# An antibody Fv against a DUF985 protein

The binder covers a largely nonpolar surface where strands, loops and a helix meet on a DUF985 domain-containing protein from Micrococcales.

Target: MRTAEQIIAELKMKPIPGEGAWFVEGPRTQELSSILVLLTSAADGFSAMHQLEIDEGWQWLEGAPAALLRLKESPRRNHGTLTLLSAQRRQMLVRRGVWQGAATMGDWTLLSCWCSPAYRPQHFTLGERDDLTGKFPEYAAEIAALTRP

Starting Fv: VH: EVQLQESGPSLVKPSQTLSLTCSVTGDSILFVSWSWIRKFPGNKLEYMGYISYSGDKNYHPSLKSRISITRDTSKNQHYLQLSSVTTEDTATYYCANNYLDYWGEGTLVTVSA VL: DIVLTQSPATLSVTPGDSVSLSCRASQSVFFGLHWYQQKSHESPRLLIKYAEELDSGIPSRFSGSGSGTDFTLSINSVETEDFGMYFCQQTYQKPKTFGGGTKLEIK

A model of the two together, with the target as the first chain:
């Protein structure tokens, strides 16, 4: 079985600025962009909670399952969902405006992520631990695990 | 199917080193790490540590000064050494794969003068 | 270390009853929680992986649920072969840890 370090080298992956974890660019058009993402168990290996102004799909490809946390602000009630991405549930769409973060349940998880319309850096907002915990107190523990001080 | 079997002495004197062997046989799907777990009297389980296929090691912090897990890939064996044992190390010792879905039969080791 | 607290310590039931066993983690393990069965003089057997996924060959009367810190193993219509010890185990953070166990026994 390959190590996370071997996969990073083989795919020539780079750190994701701010978010954490590792990526490499995939196909891109004006209307769609994609990356491969590697989640690892290292401190810099999880996808920190963030929000996009565009839709993002997550697709499990290989490795351990991954936990995906989605936190949605709503005028009536804020709510969240924790989903296991695996061979048994491979895909999840995160709609724009939803806070998202992810961690591997093992040594590593390889995923494909895609955005529509195509991703640009101005779409991205990194979540802050105290702000998210205040808005989503029932997920305080998960938010702590998916944010960096 | 994969089979794991522990072997070694069933009685060890205090202050000695406990040494156990795990032999792996049968068809293998994927093995990347070998783990040792022990069960104390009273049904308490403790994960002791592992050695990865690449040779990286990870030990439970409470055992770090006394434990050594090694392997011989040519023999499909891995080994546990626990030094300076006391009666509190009396337990049934299991080897397992990293995912803990394949376990050996376990071997009772008693530490007694 | 992540502490796993299982309750109850002992559960006495009649075959045919449906039961639920609880495991609570001291901090979130997300879905990184496995359930094992251990009968007298046997090795632990994996039942449920990643909180909810039934291992191959395990009867469908077993199921798992939960995420984060609270997890449940359910057995619909307990059979005589189900009596024994049940352990939860977290694999999210090193060191891996086990719960103290729940003994399922005949009433």

Numbering runs sequentially along each chain. All structures and binding changes here are computed, and none is confirmed by measurement.

The target's strands supply A67, L82, T83 and L84, the helix A141, E142, A145 and L146, and the loops P65, S86, Q88, R89 and M105. Each round modifies the reference, the best design so far.

## The loops and helix around the strands

Round 1 makes heavy-chain Y99V and light-chain Y50I, E53S and T91F. Y50 lies against target P65 and M105, while E53 hydrogen-bonds to S86 and touches Q88. Y99 grazes target M1, and T91 grazes M105. The predicted outcome for binding is a decline. I50 trades target M105 for L84, V99 and S53 make no lasting contact, and F91 adds little. Lost contact at positions 50 and 53 may be responsible.

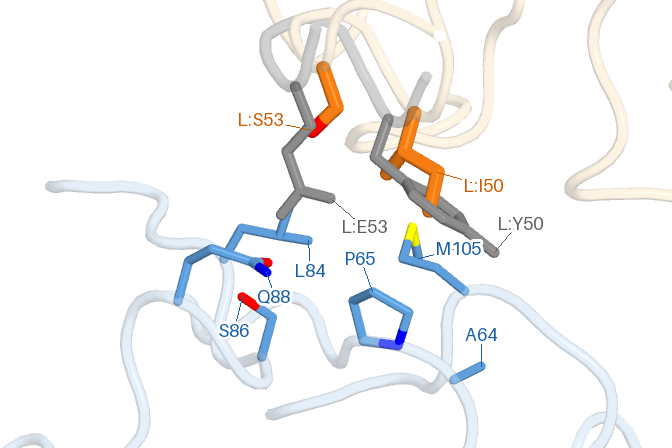
Light-chain Y50I and E53S near target P65, L84, S86, Q88 and M105, with old side chains gray, new ones orange and target residues blue. Only one of the repeated predictions is pictured each time, with dashes for its possible hydrogen bonds; the text follows the consensus of the predictions, so the two can differ.

Round 2 makes light-chain S28M, F30H and Y92W. S28 touches target A141 and hydrogen-bonds to E142, and Y92 rests on M105. F30 spans target A67, L82, M105, E142, A145 and L146. The predicted bond is far weaker than in the reference. No reliable pose emerges, perhaps because polar histidine suits this greasy patch poorly.

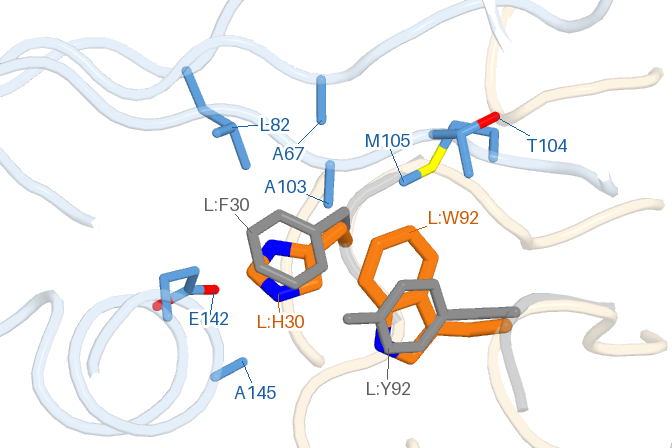
Light-chain F30H and Y92W, overlaid on the earlier pose, near target A67, L82, M105 and E142.

Round 3 makes heavy-chain N58F and Y99D with light-chain E53I. N58 has no lasting contact, Y99 grazes target M1, and E53 meets S86 and Q88. The variant is predicted to bind better and becomes the reference. I53 packs against target L84 and Q88, while neither heavy-chain residue holds a contact. Light-chain F31 gains target M105, and S28 loses A141. Covering a leucine may be worth more than an exposed hydrogen bond, though E53I is not tested alone.

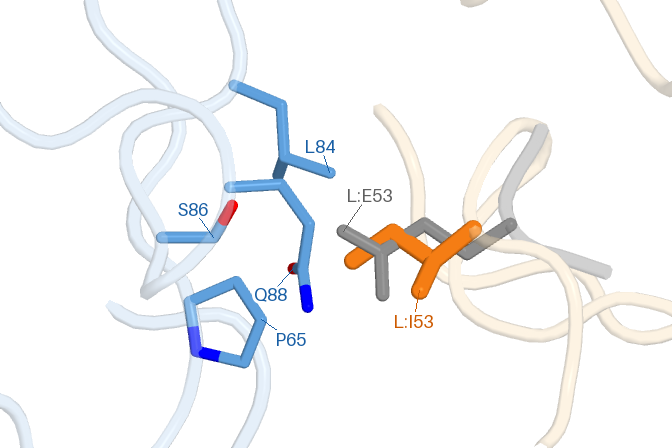
Light-chain E53I near target L84, S86 and Q88.

Round 4 makes light-chain S28N, F30R, F31I and Y92F. S28 bonds to target E142, F30 bridges strands and helix, and Y92 touches M105. F31 covers target A67, L82, T83, L84 and M105. These replacements are expected to weaken the complex greatly. The binder moves elsewhere: R30 touches target A9, F92 meets T3, E5 and Q6 through packing and backbone hydrogen bonds, and N28 and I31 lie free. Losing both phenyl rings plausibly releases the original site.

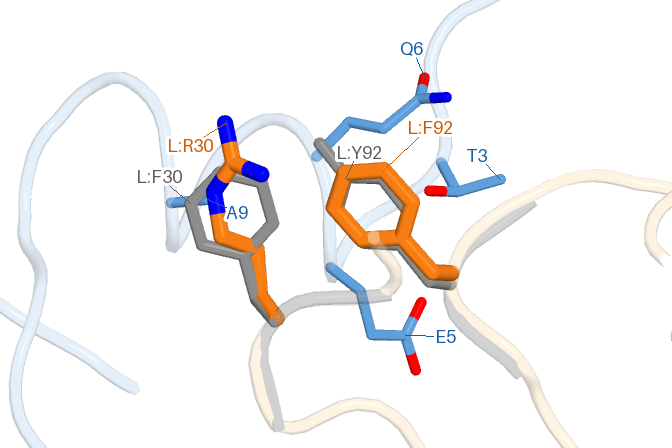
Light-chain F30R and Y92F, with the old binder overlaid on the new pose, near target T3, E5, Q6 and A9.

## The periphery and the rim near target P65

Round 5 makes heavy-chain F31R and light-chain P95L, at positions without stable target contact. The model suggests tighter binding, and this becomes the reference. Neither new residue engages the target, and light-chain Y92 eases off target M105. The contacts do not explain the gain.

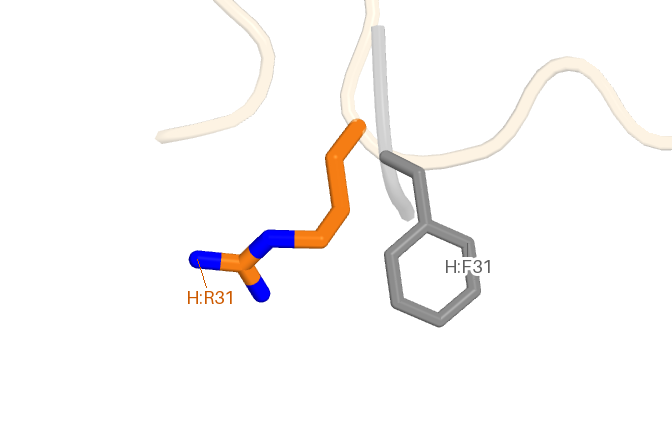
Heavy-chain F31R, with no target residue close enough to draw.

Round 6 makes light-chain S28N, G32P, Y50W and I53L. S28 bonds to target E142, G32 brushes M105, Y50 covers P65 and M105, and I53 rests on L84. The predicted outcome is a steep decline. N28 keeps the bond and adds target A141, P32 presses on M105, and L53 touches L84 and Q88. However, W50 retains only P65, and light-chain F30 loses target A67 and L146. The added bulk may unseat F30, outweighing the new contacts.

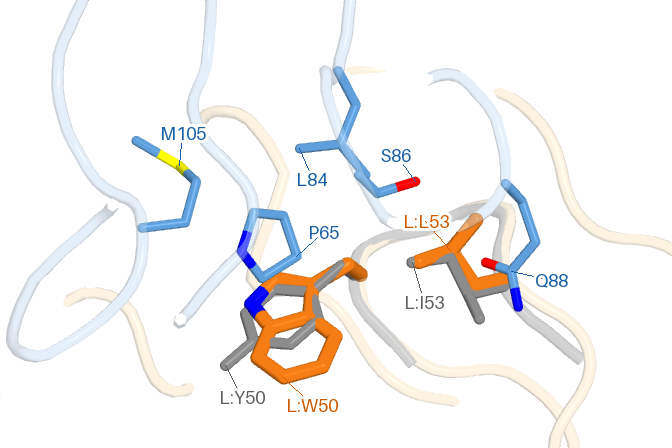
Light-chain I53L and Y50W near target P65, L84, Q88 and M105.

Round 7 makes light-chain F30W, Y50K, I53M and Y92R. F30 spans the target's strands and helix, Y50 covers P65 and M105, I53 meets L84, and Y92 skims M105 and A145. The computed bond is much weaker than in the reference. No dependable pose results. Tryptophan may be too large, and the new positive charges face mostly nonpolar surface.

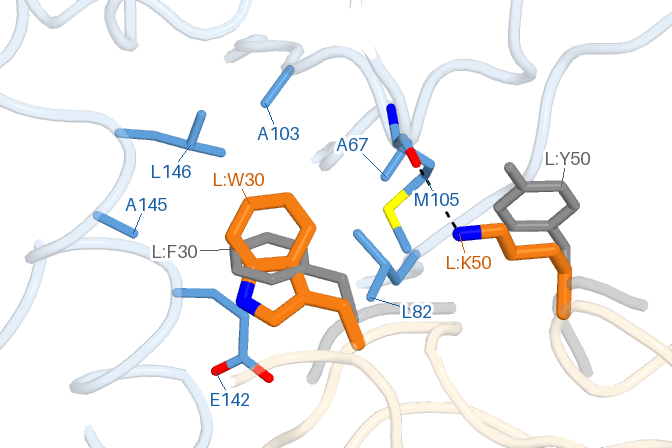
Light-chain F30W and Y50K near target A67, L82, M105 and L146.

Round 8 makes heavy-chain Y53K and light-chain Y50F, T91S and Q93T. Only Y50 has steady contacts, with target P65 and M105. The variant is predicted to bind better and becomes the reference. F50 keeps both contacts, and the other new residues make none. Dropping the hydroxyl may suit these nonpolar partners, but the credit cannot be assigned to one replacement.

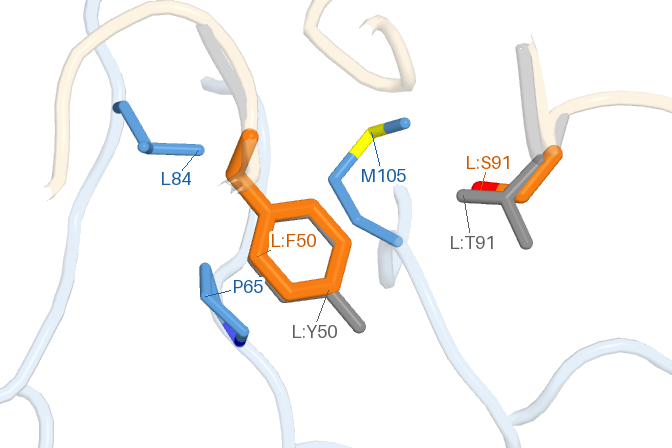
Light-chain Y50F and T91S near target P65, L84 and M105.

## The strand face and target M105

Round 9 makes light-chain F31L, F50L and Y92D. F31 covers the target's strands and M105, F50 lies on P65 and M105, and Y92 skims M105 and A145. The complex is expected to weaken sharply. Its pose is uncertain. Leucine keeps the nonpolar character, so a ring's broad, flat shape may matter too.

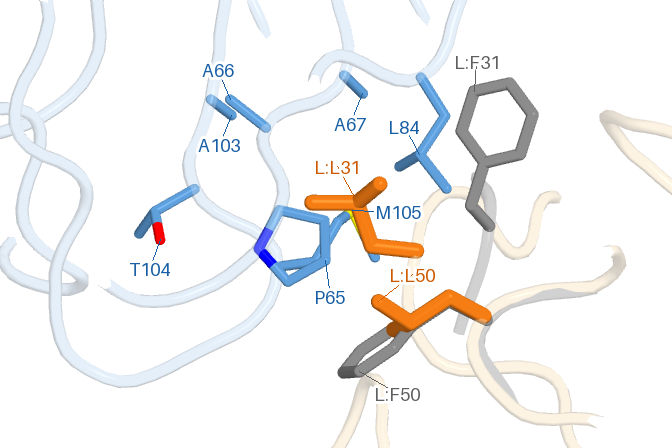
Light-chain F31L and F50L, overlaid on the earlier pose, near target P65, A67, L84 and M105.

Round 10 makes light-chain F30R, F31W and I53L. Both phenylalanines touch target A67, L82 and M105, and I53 touches L84. The model suggests far looser binding. It finds no trustworthy arrangement, possibly because arginine brings charge into the nonpolar patch while tryptophan crowds it.

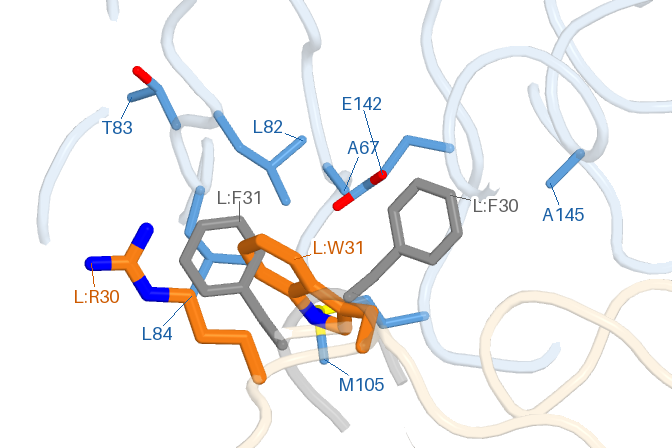
Light-chain F31W and F30R near target A67, L82, L84 and M105.

Round 11 makes heavy-chain K57T and light-chain F31T, G32A and F50Y. K57 has no lasting contact, while the other three border target M105, with F31 also on the strands and F50 on P65. The predicted outcome is a large decline. The pose is unresolved. Tyrosine at position 50 served in earlier references, so suspicion falls more on the small T31 or the added methyl of A32.

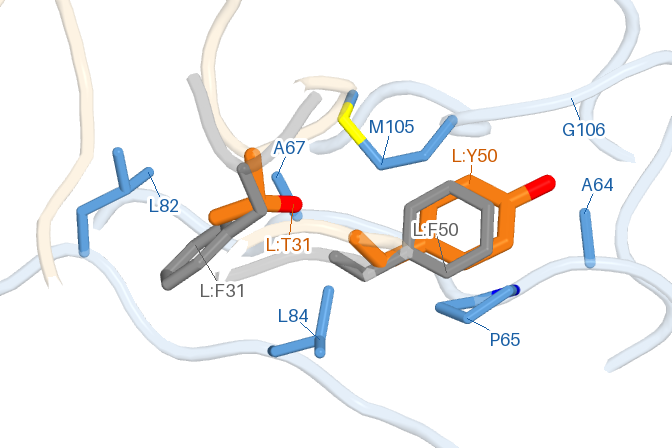
Light-chain F31T and F50Y near target P65, A67, L84 and M105.

Round 12 makes light-chain V29W, F31R and F50I. V29 grazes target M105, which the two rings flank from the strands and P65. The predicted bond is far weaker than in the reference. No clear pose forms. Arginine is probably a poor cover for the target's leucines, and W29 may distort its own loop.

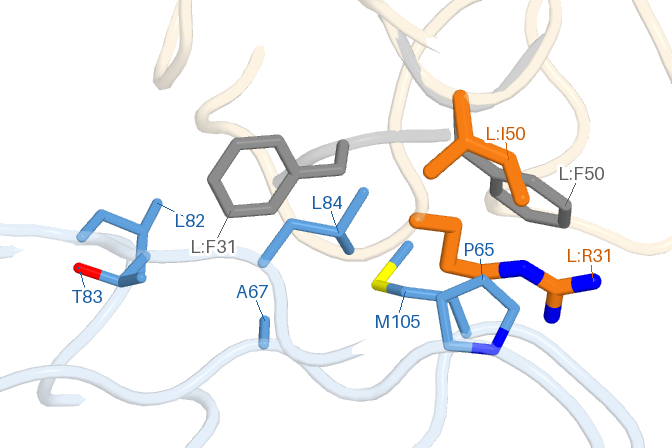
Light-chain F31R and F50I, overlaid on the earlier pose, near target P65, L82, L84 and M105.

## The span from target E142 to R89

Round 13 makes light-chain S28Y, F31N and E52W. S28 bonds to target E142, F31 covers the strands, and E52 touches L84 and forms a salt bridge with R89. The variant is predicted to bind much worse. It has no reliable pose, and plausibly suffers from losing a charge pair and nonpolar cover together.

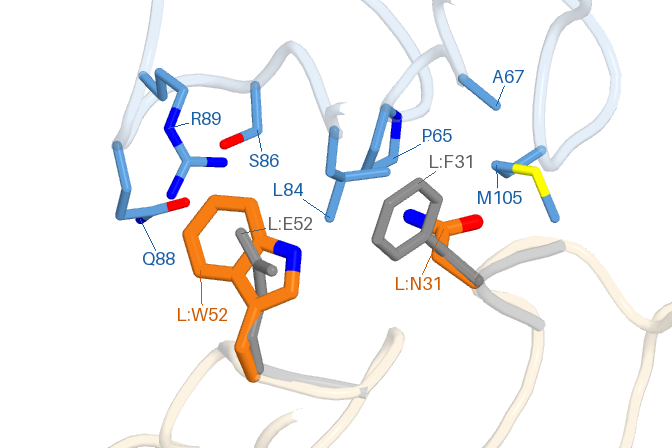
Light-chain F31N and E52W, overlaid on the earlier pose, near target A67, L84, R89 and M105.

Round 14 makes light-chain F30M, F31W and I53S. The rings stretch from the target's helix to L84, where I53 also rests. The complex is expected to weaken greatly. Its geometry is uncertain. Flexible methionine and bulky tryptophan may fail to reproduce the paired rings' fit, and serine offers L84 little.

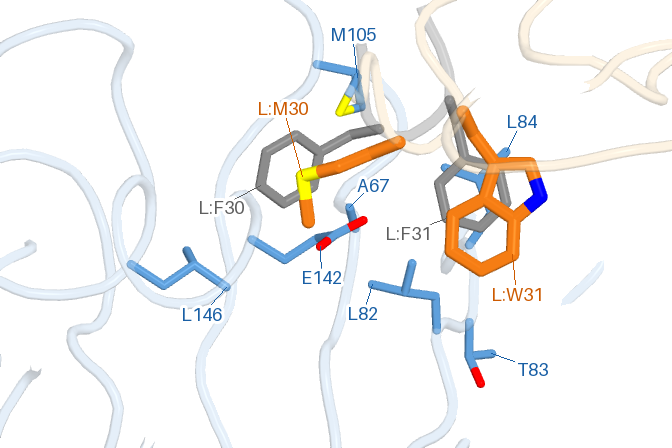
Light-chain F30M and F31W near target A67, L82, L84, M105 and L146.

Round 15 makes light-chain S28A, F30A, G32L and F50L. S28 bonds to target E142, F30 bridges strands and helix, G32 brushes M105, and F50 covers P65 and M105. The model suggests much looser binding. No convincing pose appears. Alanine probably leaves the space of F30 empty, while L32 may crowd the loop.

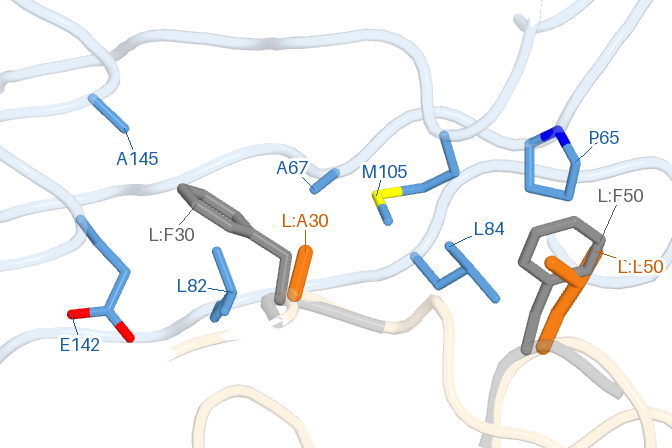
Light-chain F30A and F50L, overlaid on the earlier pose, near target P65, L82, M105 and A145.

Round 16 makes light-chain S28F, F31H and I53Q. S28 bonds to target E142, F31 covers the strands and M105, and I53 meets L84. The predicted outcome is a steep decline. F28 packs on target A141 and E142 without the hydrogen bond, H31 loses A67 and M105, and Q53 leaves L84 to hydrogen-bond with S86 and Q88. Light-chain F30 loses target E142, and E52 loses L84 and R89. The new polar bonds apparently do not repay these losses.

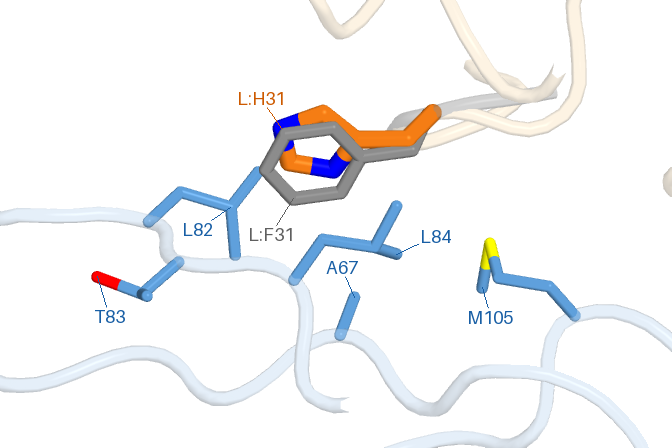
Light-chain F31H near target A67, L82, T83, L84 and M105.

## The whole interface

The best design is the round 8 reference, predicted to bind far better than the start, with a confidently modelled interface. It carries heavy-chain F31R, Y53K, N58F and Y99D, and light-chain Y50F, E53I, T91S, Q93T and P95L.

Final Fv: VH: EVQLQESGPSLVKPSQTLSLTCSVTGDSILRVSWSWIRKFPGNKLEYMGYISKSGDKFYHPSLKSRISITRDTSKNQHYLQLSSVTTEDTATYYCANNDLDYWGEGTLVTVSA VL: DIVLTQSPATLSVTPGDSVSLSCRASQSVFFGLHWYQQKSHESPRLLIKFAEILDSGIPSRFSGSGSGTDFTLSINSVETEDFGMYFCQQSYTKLKTFGGGTKLEIK

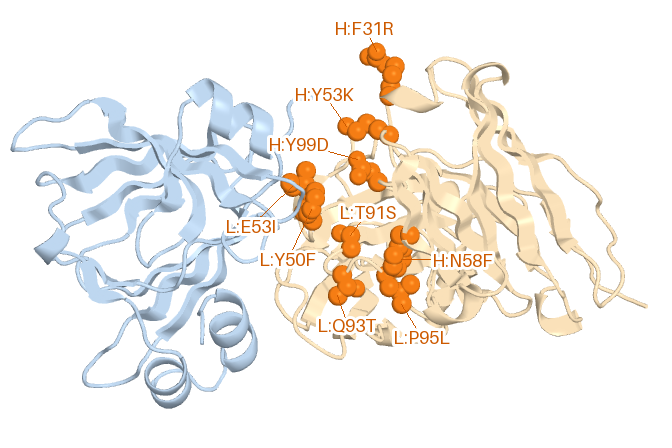
The final complex, with the target pale blue, the binder pale orange and side chains that differ from the start as orange spheres.

The predictions favor an interface carried by the light chain, with phenylalanines at positions 30 and 31 covering the target's strands and M105, and F30 reaching the helix. Every variant replacing either is predicted to bind far worse, though always with other replacements present.

Around this pair, they favor light-chain phenylalanine at 50 against target P65 and M105, and isoleucine at 53 against L84. Light-chain S28 supplies a hydrogen bond to target E142, E52 pairs with R89, and framework S67 touches L82.

They argue against charged, polar, smaller or larger residues at light-chain 30 and 31, and more tentatively against added bulk at 32 or exchanging nonpolar cover for hydrogen bonds at the rim.